# Designing a minibinder against a pyridoxal phosphate homeostasis protein

The target is the pyridoxal phosphate homeostasis protein of a Bacillota bacterium, possibly just one domain of it.

Target sequence: MDSLQTNLIEIRRRIERAAQSAGRDPCDIRLIAVSKAASVDAIQTLIAAGHCDFGENRLPAGLKKLQAVEAEVRWHMIGRIQTNKIKYLPQFSLIHSLDRWPLAVALNEYALKKDLRFRCLVQVNIARDPNKAGILPGELPDFITSLSELNNLEIQGLMTIPALEADSQQTRSWYANLANQFAETGAGKLPGNVKMRWLSMGMSDDFELAVAAGANMVRVGSAIFSN

The site combines a helical surface, including Trp101, Pro102, Val105, Glu109 and Glu139, with loops bearing Arg80, Thr83, Asn84 and Arg100.

Our starting binder has 79 residues: MYDYSRLRSFFVIFVDDDNVFGVPARRLDADGDRDRDGRDRDAYRVRFFYFTDDGVRRYNVRFSASFLNSLLNRHRRRR

This is the structural model for those sequences.
Amino acid sequence: MDSLQTNLIEIRRRIERAAQSAGRDPCDIRLIAVSKAASVDAIQTLIAAGHCDFGENRLPAGLKKLQAVEAEVRWHMIGRIQTNKIKYLPQFSLIHSLDRWPLAVALNEYALKKDLRFRCLVQVNIARDPNKAGILPGELPDFITSLSELNNLEIQGLMTIPALEADSQQTRSWYANLANQFAETGAGKLPGNVKMRWLSMGMSDDFELAVAAGANMVRVGSAIFSN
Amino acid sequence: MYDYSRLRSFFVIFVDDDNVFGVPARRLDADGDRDRDGRDRDAYRVRFFYFTDDGVRRYNVRFSASFLNSLLNRHRRRR
């Protein structure tokens, strides 16, 4: 058995155990293989093993990799998007990194011009770190309300990226806070183009904590692709 | 950090990744207008616009003073 296949099986087993410990159905949790450092061959190995969700951080490099793979899988844009690089996004299935209003407007304008819709998650700066991307938690209600003006976007939930240097107690608290905000937002009245379907949080070092808090998308790179 | 919420109206132009945006904003409490959910306190009516190669797109939005202030100061720090 290939080491990539072994790693994938192990990560899926860890997700399953975390979900079961939290009283959740493991089938409700989607694993995104973060392929930014992976070869085309490694990606194709995982596809052959039945994996269907891949995440890329940079444009146009992520688009070039998607095109070189030439397979019908779901590609996720999970890194910062420059507004002048939106032309590289139409082949992505979900944009996780909608982190500011000017980007939302630019995405909508491009989608309107090209007669398409972008599916997005709103990236929240849950730590409130001024050096990090994302909408501040207190800004989220205004941001969501204003999305009713952007009819070529489909907003499907929230995303966050934890600080690398945070301890597990702090990370657990941030994931709980975002999960609470996700639930509160979903229980409220939403614009017709907004629903709280996906909560994307949790990465290689902490996805079990994120699953316990309520994540239904986790983003794992090095734990899958490393030797 | 500038506090735009002291102004009854203003117009800011900024660039984000080579795209030009305009933010003509007017405080709702100065006009007595209500926002879409019936609140007009500490909020701005914004005729936000975006310059493209093909012309200008406009979006009528209501932002709280704190959200608008955060947005504009974020872009001041980035220029």
């Amino acid at each position: 058995m290939d080491s990539l296949q072994t790693n994938l099986i192990e990560i899926r087993r860890r997700i399953e155990r975390a979900a079961q410990s939290a009283g959740r159905d493991p089938c409700d949790i989607r694993l995104i293989a973060v392929s930014k450092a992976a070869s085309v061959d490694a990606i194709q190995t995982l596809i052959a093993a039945g994996h269907c969700d891949f995440g890329e951080n940079r444009l146009p490099a992520g688009l070039k990799k998607l095109q070189a793979v030439e397979a019908e899988v779901r590609w996720h844009m999970i890194g910062r998007i420059q507004t002048n690089k939106i032309k590289y996004l139409p082949q992505f299935s979900l944009i996780h990194s909608l982190d500011r209003w000017p980007l939302a407007v630019a995405l909508n304008e491009y989608a309107l011009k090209k007669d398409l819709r972008f599916r997005c998650l709103v990236q929240v700066n849950i730590a409130r770190d001024p050096n990090k991307a994302g909408i501040l938690p207190g800004e989220l209600p205004d941001f969501i309300t204003s999305l009713s003006e952007l009819n070529n976007l489909e907003i499907q939930g929230l995303m966050t990226i934890p600080a690398l240097e945070a301890d597990s107690q702090q990370t657990r608290s941030w994931y709980a806070n975002l999960a609470n905000q996700f639930a509160e937002t979903g229980a409220g009245k939403l614009p017709g183009n907004v629903k709280m379907r996906w909560l994307s949080m949790g990465m290689s070092d902490d996805f079990e904590l994120a699953v316990a808090a309520g994540a239904n998308m986790v983003r794992v790179g090095s734990a899958i692709f490393s030797n | 950090m500038y506090d735009y919420s002291r102004l009854r109206s203003f117009f800011v132009i900024f660039v984000d990744d080579d795209n030009v945006f305009g933010v003509p904003a007017r405080r709702l409490d100065a006009d007595g207008d209500r926002d879409r959910d019936g609140r007009d306190r500490d909020a701005y009516r914004v005729r936000f616009f975006y310059f493209t190669d093909d012309g200008v797109r406009r979006y009528n939005v209501r932002f709280s003073a704190s959200f608008l202030n955060s947005l504009l100061n974020r872009h001041r720090r980035r220029r």

All structures and changes in binding here come from computation, not experiment. Each candidate makes substitutions in the best design so far and is compared with it.

## Candidate 1

Q: What happens when the binder's Thr52, in strand 3, changes to Lys?

A: Binding is expected to stay about the same, so Thr52 remains. Threonine rests against the target's Glu109, whereas lysine finds no lasting partner. A nearby opposite charge does not guarantee a salt bridge.

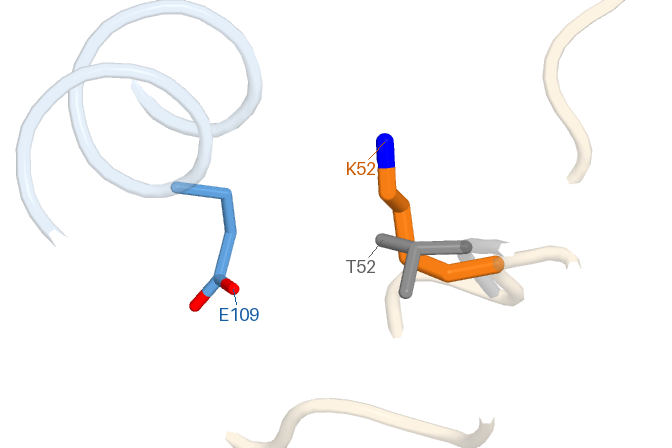
Thr52 to Lys beside the target's Glu109, with the old side chain gray, the new one orange and target residues blue. Here and below, any dashes link polar atoms that lie close in one sampled model; only those that persist from model to model count as bonds in the text.

## Candidate 2

Q: What about Arg36 to Gln, in a binder loop?

A: This is expected to be a weaker binder and is set aside. Arg36 has no lasting contact with the target, yet the variant cannot be placed reliably. The contacts do not explain why.

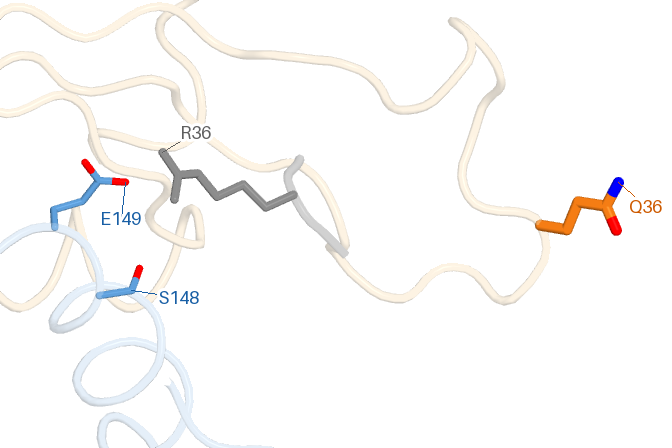
Arg36 to Gln, overlaid on the earlier pose, near the target's Ser148 and Glu149.

## Candidate 3

Q: How does Asp16 to Met fare in strand 1?

A: We expect a weaker binder, so Asp16 stays. It forms a salt bridge with the target's Arg100, touches Pro102 and hydrogen-bonds to Thr83 through its backbone. Neutral methionine cannot keep the salt bridge, which may be why the variant's position is uncertain.

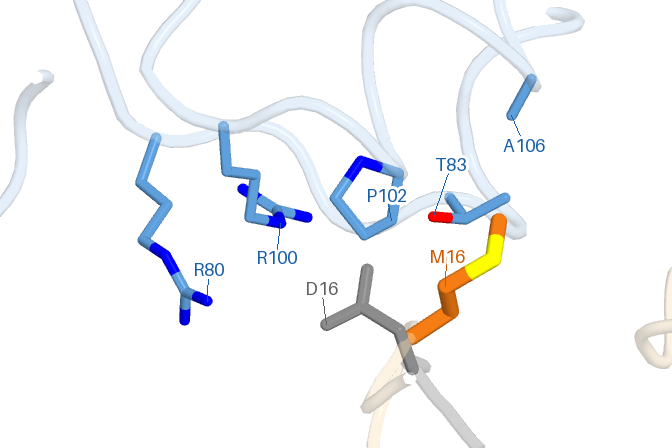
Asp16 to Met near the target's Thr83, Arg100 and Pro102.

## Candidate 4

Q: Suppose Tyr59 changes to Val in strand 4, with Phe67 to Arg and His75 to Arg in the helix?

A: The expected result is a weaker binder, which is dropped. Tyr59 lies against the target's Val105 and Leu150 and hydrogen-bonds to Asn108, while Phe67 meets its Glu139, Asp142 and Phe143. His75 has no regular partner. Losing the aromatic rings at 59 and 67 may explain the unsettled placement, but no substitution is isolated.

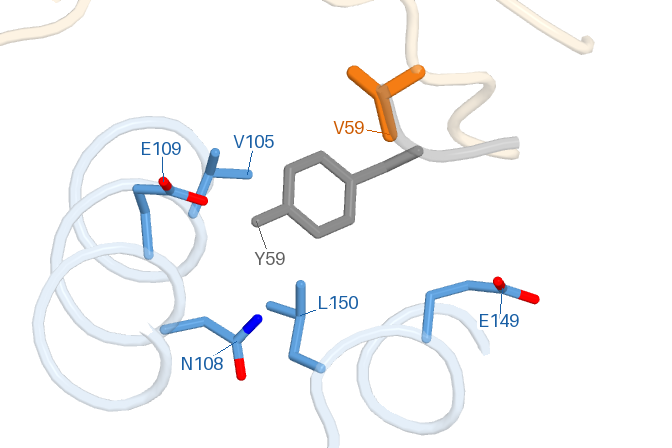
Tyr59 to Val, overlaid on the earlier pose, near the target's Val105, Asn108 and Leu150.

## Candidate 5

Q: What follows from Val20 to Arg in strand 2 and Val61 to Ile in strand 4?

A: Together they are expected to make a weaker binder, with no dependable fit, so both valines stay. Val20 makes no sustained target contact, while Val61 nestles against the target's Trp101, Ser146 and Glu149. Isoleucine might crowd that spot, but the arginine could equally be responsible.

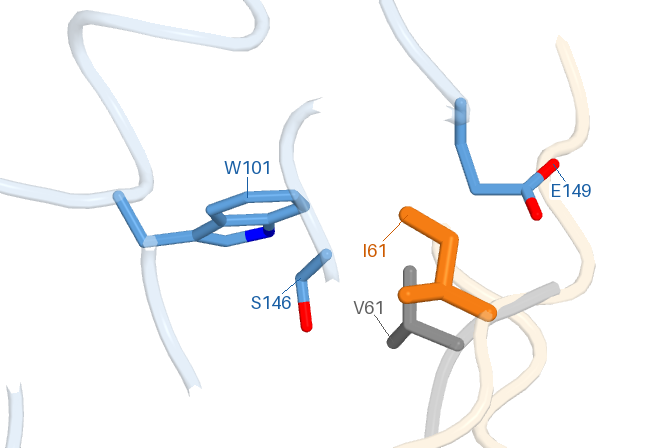
Val61 to Ile beside the target's Trp101, Ser146 and Glu149.

## Candidate 6

Q: What does Ser70 to Arg do in the helix?

A: It is expected to give a much stronger binder and is carried forward. Serine hydrogen-bonds to the target's Glu139. Arginine forms a salt bridge there, lies along Leu136 and hydrogen-bonds to the backbone of Gly134. Its reach and charge probably outweigh what is lost: the binder's Asp16 leaves the target's Pro102, and Leu71 leaves the target's Trp101.

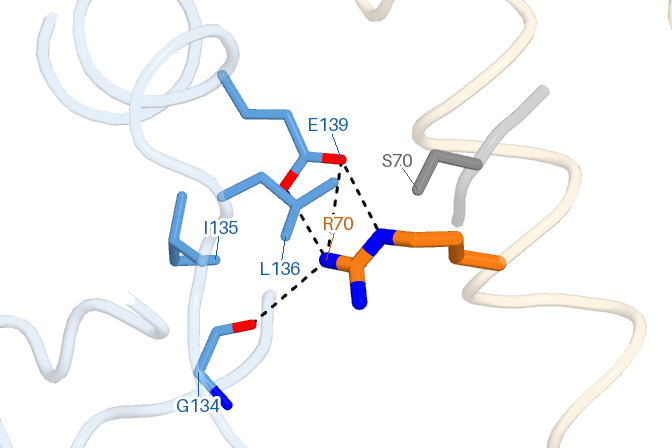
Ser70 to Arg with the target's Gly134, Leu136 and Glu139.

## Candidate 7

Q: How about Phe14 to Leu with Asp16 to His, both in strand 1?

A: A much weaker binder is expected, and neither is kept. Phe14 covers the target's Pro102, and Asp16 pairs with its Arg100 and Thr83. Losing either the ring or the negative charge could explain why no convincing arrangement emerges.

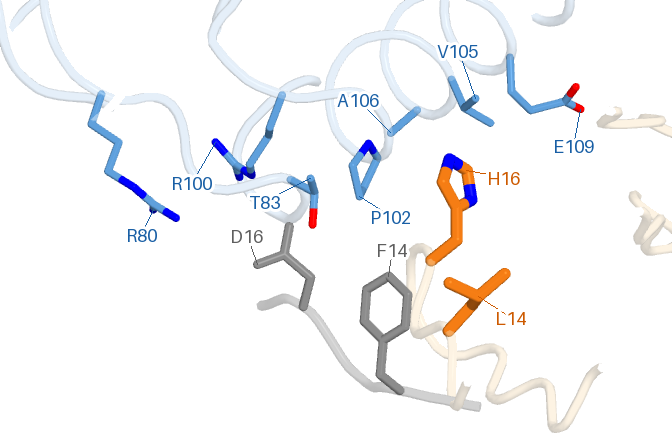
Phe14 to Leu and Asp16 to His, overlaid on the earlier pose, near the target's Thr83, Arg100 and Pro102.

## Candidate 8

Q: And Leu71 to Met, in the helix?

A: This is expected to be a stronger binder and becomes the best design so far. Leucine touches the target's Pro102, while the longer, more flexible methionine also reaches Trp101, plausibly improving the nonpolar fit. The binder's Arg78 also moves away from the target's similarly charged Arg80.

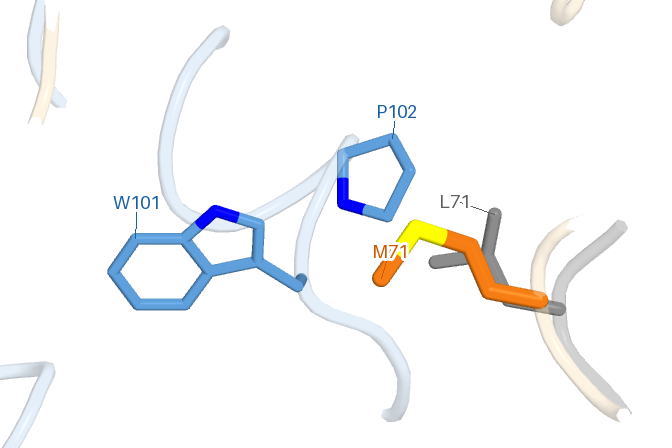
Leu71 to Met beside the target's Trp101 and Pro102.

## Candidate 9

Q: What if Asn19 changes to Glu in strand 2, Tyr50 to Leu in strand 3 and His75 to Tyr in the helix?

A: We expect a far weaker binder and discard it. Asn19 hydrogen-bonds to the target's Thr83, Tyr50 spans its Val105, Ala106 and Glu109, and His75 lacks a stable partner. The variant's placement is unclear. Leucine may cover too little of the target's helix, though this candidate cannot separate the causes.

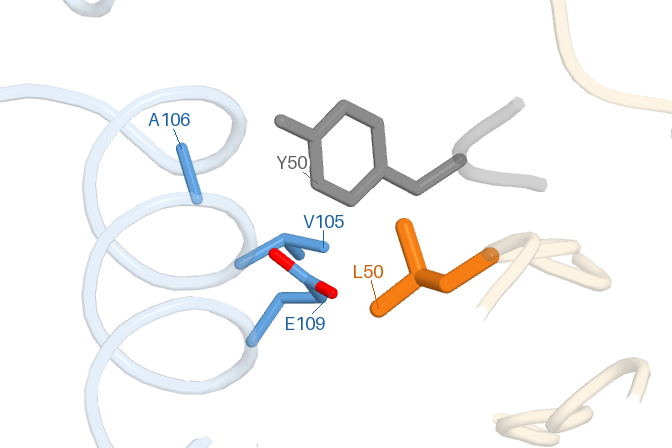
Tyr50 to Leu near the target's Val105, Ala106 and Glu109.

## Candidate 10

Q: What comes of Val20 to Glu, in strand 2?

A: The design is expected to be a much weaker binder, so valine stays. Neither residue keeps contact with the target, leaving the result unexplained by the interface. Valine suits strands, and both charged replacements tried here might disturb the binder's fold.

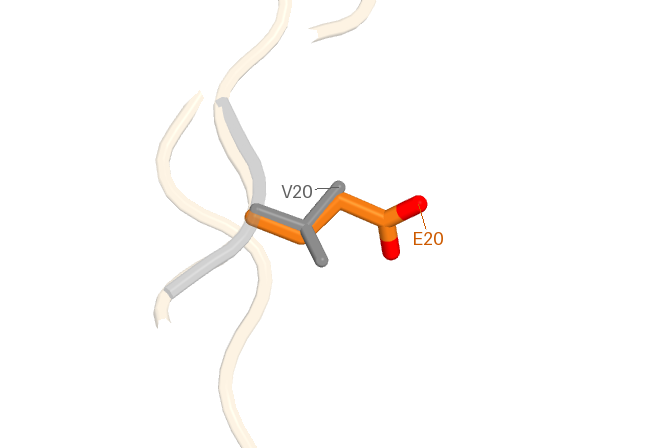
Val20 to Glu, with no target residue close enough to draw.

## Candidate 11

Q: How does Asp18 to Gly, in a loop, combine with Asn19 to Glu?

A: The pair is expected to yield a stronger binder and is retained. Glycine gives up aspartate's hydrogen bond to the target's Asn84, and Glu19 trades hydrogen bonding to the target's Thr83 for resting against Thr83 and Asn84.

Elsewhere, Asp16 regains the target's Pro102 and Tyr59 its bond to the target's Asn108, while Asp17 stops leaning on the target's Asn84 and Met71 slips off the target's Trp101. Glycine may relax the turn, but neither substitution can take sole credit.

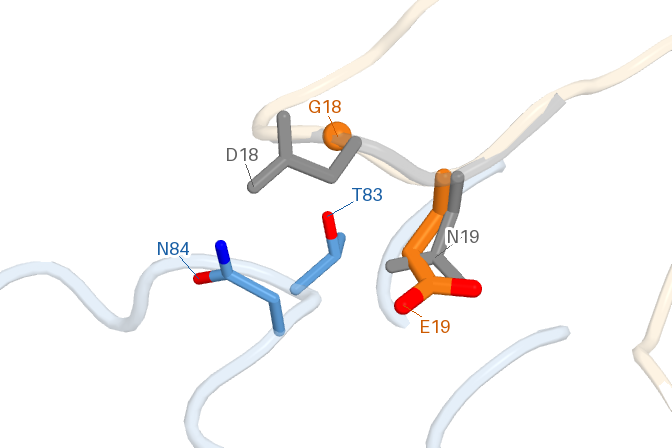
Asp18 to Gly and Asn19 to Glu beside the target's Thr83 and Asn84.

## Candidate 12

Q: What about Arg57 to His, Tyr59 to Val and Arg62 to Ser, all in strand 4?

A: Expect a much weaker binder, which is not pursued. Arg57 forms a salt bridge with the target's Glu109, Tyr59 engages its Val105, Asn108 and Leu150, and Arg62 only grazes its Asp142 and Ser146. Shorter side chains may not reach these partners. Both candidates with Val59 lack a reliable placement, though neither tests it alone.

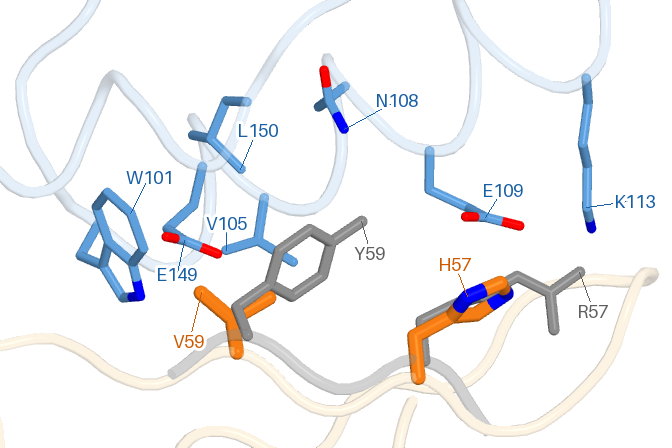
Arg57 to His and Tyr59 to Val, overlaid on the earlier pose, near the target's Val105, Asn108 and Glu109.

## Candidate 13

Q: What results from Pro24 to Glu in strand 2, Asp31 to Asn in a loop and His75 to Tyr?

A: A stronger binder is expected, and all three are kept. Positions 24 and 31 have no lasting target contact before or after, and Tyr75 merely brushes the target's Arg100 and Pro102. Phe67 loses touch with the target's Trp101, and Arg70 sits less snugly on the target's Glu139 while keeping the salt bridge.

These contacts hardly explain the gain, although removing proline might regularize the strand. With Glu19 and Tyr75 both now accepted, Leu50 looks the likeliest problem in candidate 9.

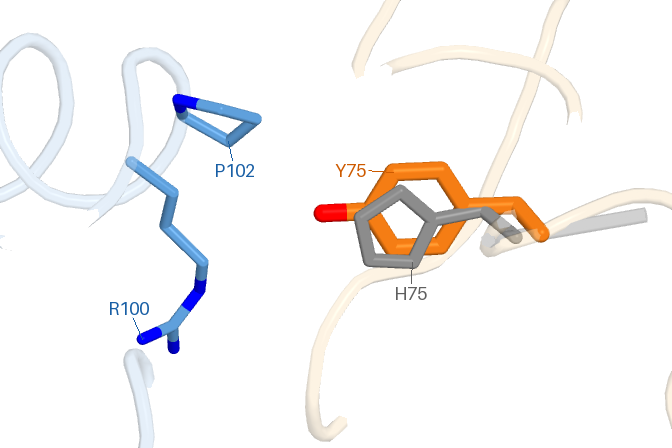
His75 to Tyr near the target's Arg100 and Pro102.

## Candidate 14

Q: How does Phe14 to His fare in strand 1?

A: On its own, it is expected to make a far weaker binder, so Phe14 remains. Phenylalanine lies on the target's Pro102, whereas the histidine variant has no clear position. Together with candidate 7, this suggests that the proline favors a large, nonpolar ring.

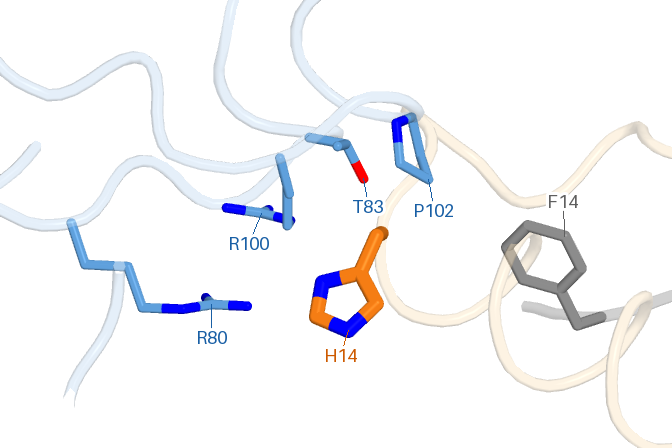
Phe14 to His, overlaid on the earlier pose, near the target's Arg100 and Pro102.

## Candidate 15

Q: Suppose Asp17 changes to Leu in its loop, and Phe21 to Val in strand 2?

A: This is expected to be a much weaker binder and is rejected. Asp17 forms salt bridges with the target's Arg80 and Arg100 and fits along its Gln82 to Asn84 stretch, while Phe21 meets its Pro102. Losing the charge, the ring or both could account for the uncertain placement.

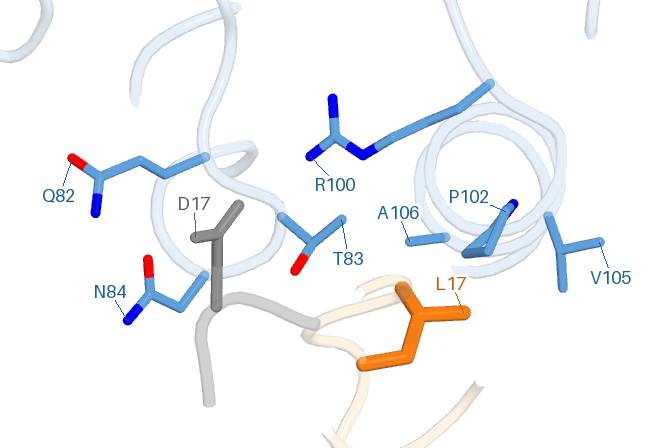
Asp17 to Leu, overlaid on the earlier pose, near the target's Gln82, Thr83, Asn84 and Arg100.

## Candidate 16

Q: What happens with Val61 to Asn in strand 4, plus Phe67 to Leu and Met71 to Leu in the helix?

A: We expect a far weaker binder, with no trustworthy placement, and keep none of them. Val61 touches the target's Trp101 and Ser146, Phe67 its Glu139 and Phe143, and Met71 its Pro102. Reduced nonpolar coverage is a plausible cause, and restoring Leu71 undoes an earlier predicted gain, but the individual shares are unknown.

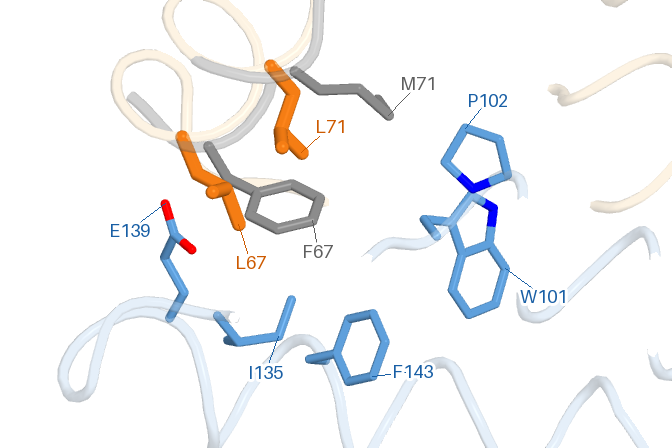
Phe67 to Leu and Met71 to Leu, overlaid on the earlier pose, near the target's Pro102, Glu139 and Phe143.

## What the target wants

Candidate 13 is the best overall, with a confidently modelled interface, and is expected to be a much stronger binder than the start. It carries Asp18 to Gly, Asn19 to Glu, Pro24 to Glu, Asp31 to Asn, Ser70 to Arg, Leu71 to Met and His75 to Tyr.

Final sequence: MYDYSRLRSFFVIFVDDGEVFGVEARRLDANGDRDRDGRDRDAYRVRFFYFTDDGVRRYNVRFSASFLNRMLNRYRRRR

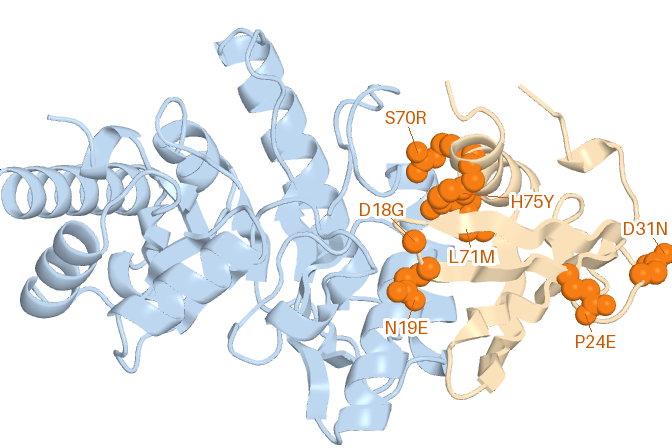
The final complex, with the target pale blue, the binder pale orange and side chains that differ from the start as orange spheres.

The predictions favor a nonpolar, largely aromatic center. The binder's Phe14, Phe21, Phe48, Tyr50, Tyr59, Val61, Phe63 and Met71 cover the target's Trp101, Pro102 and Val105, while its Phe67 meets the target's Phe143.

Around that center, they favor complementary charges: Asp16 and Asp17 facing the target's basic loops, Asp54 facing its Lys113, Arg57 facing its Glu109, and especially the long Arg70 reaching its Glu139. Some of these preferences rest only on modelled contacts or combined substitutions.

The predictions argue against shrinking the aromatic side chains, removing the acids at binder positions 16 and 17, or putting charge at position 20. Nor is a residue safe to change just because it lacks target contacts, as the binder's Val20 and Arg36 illustrate.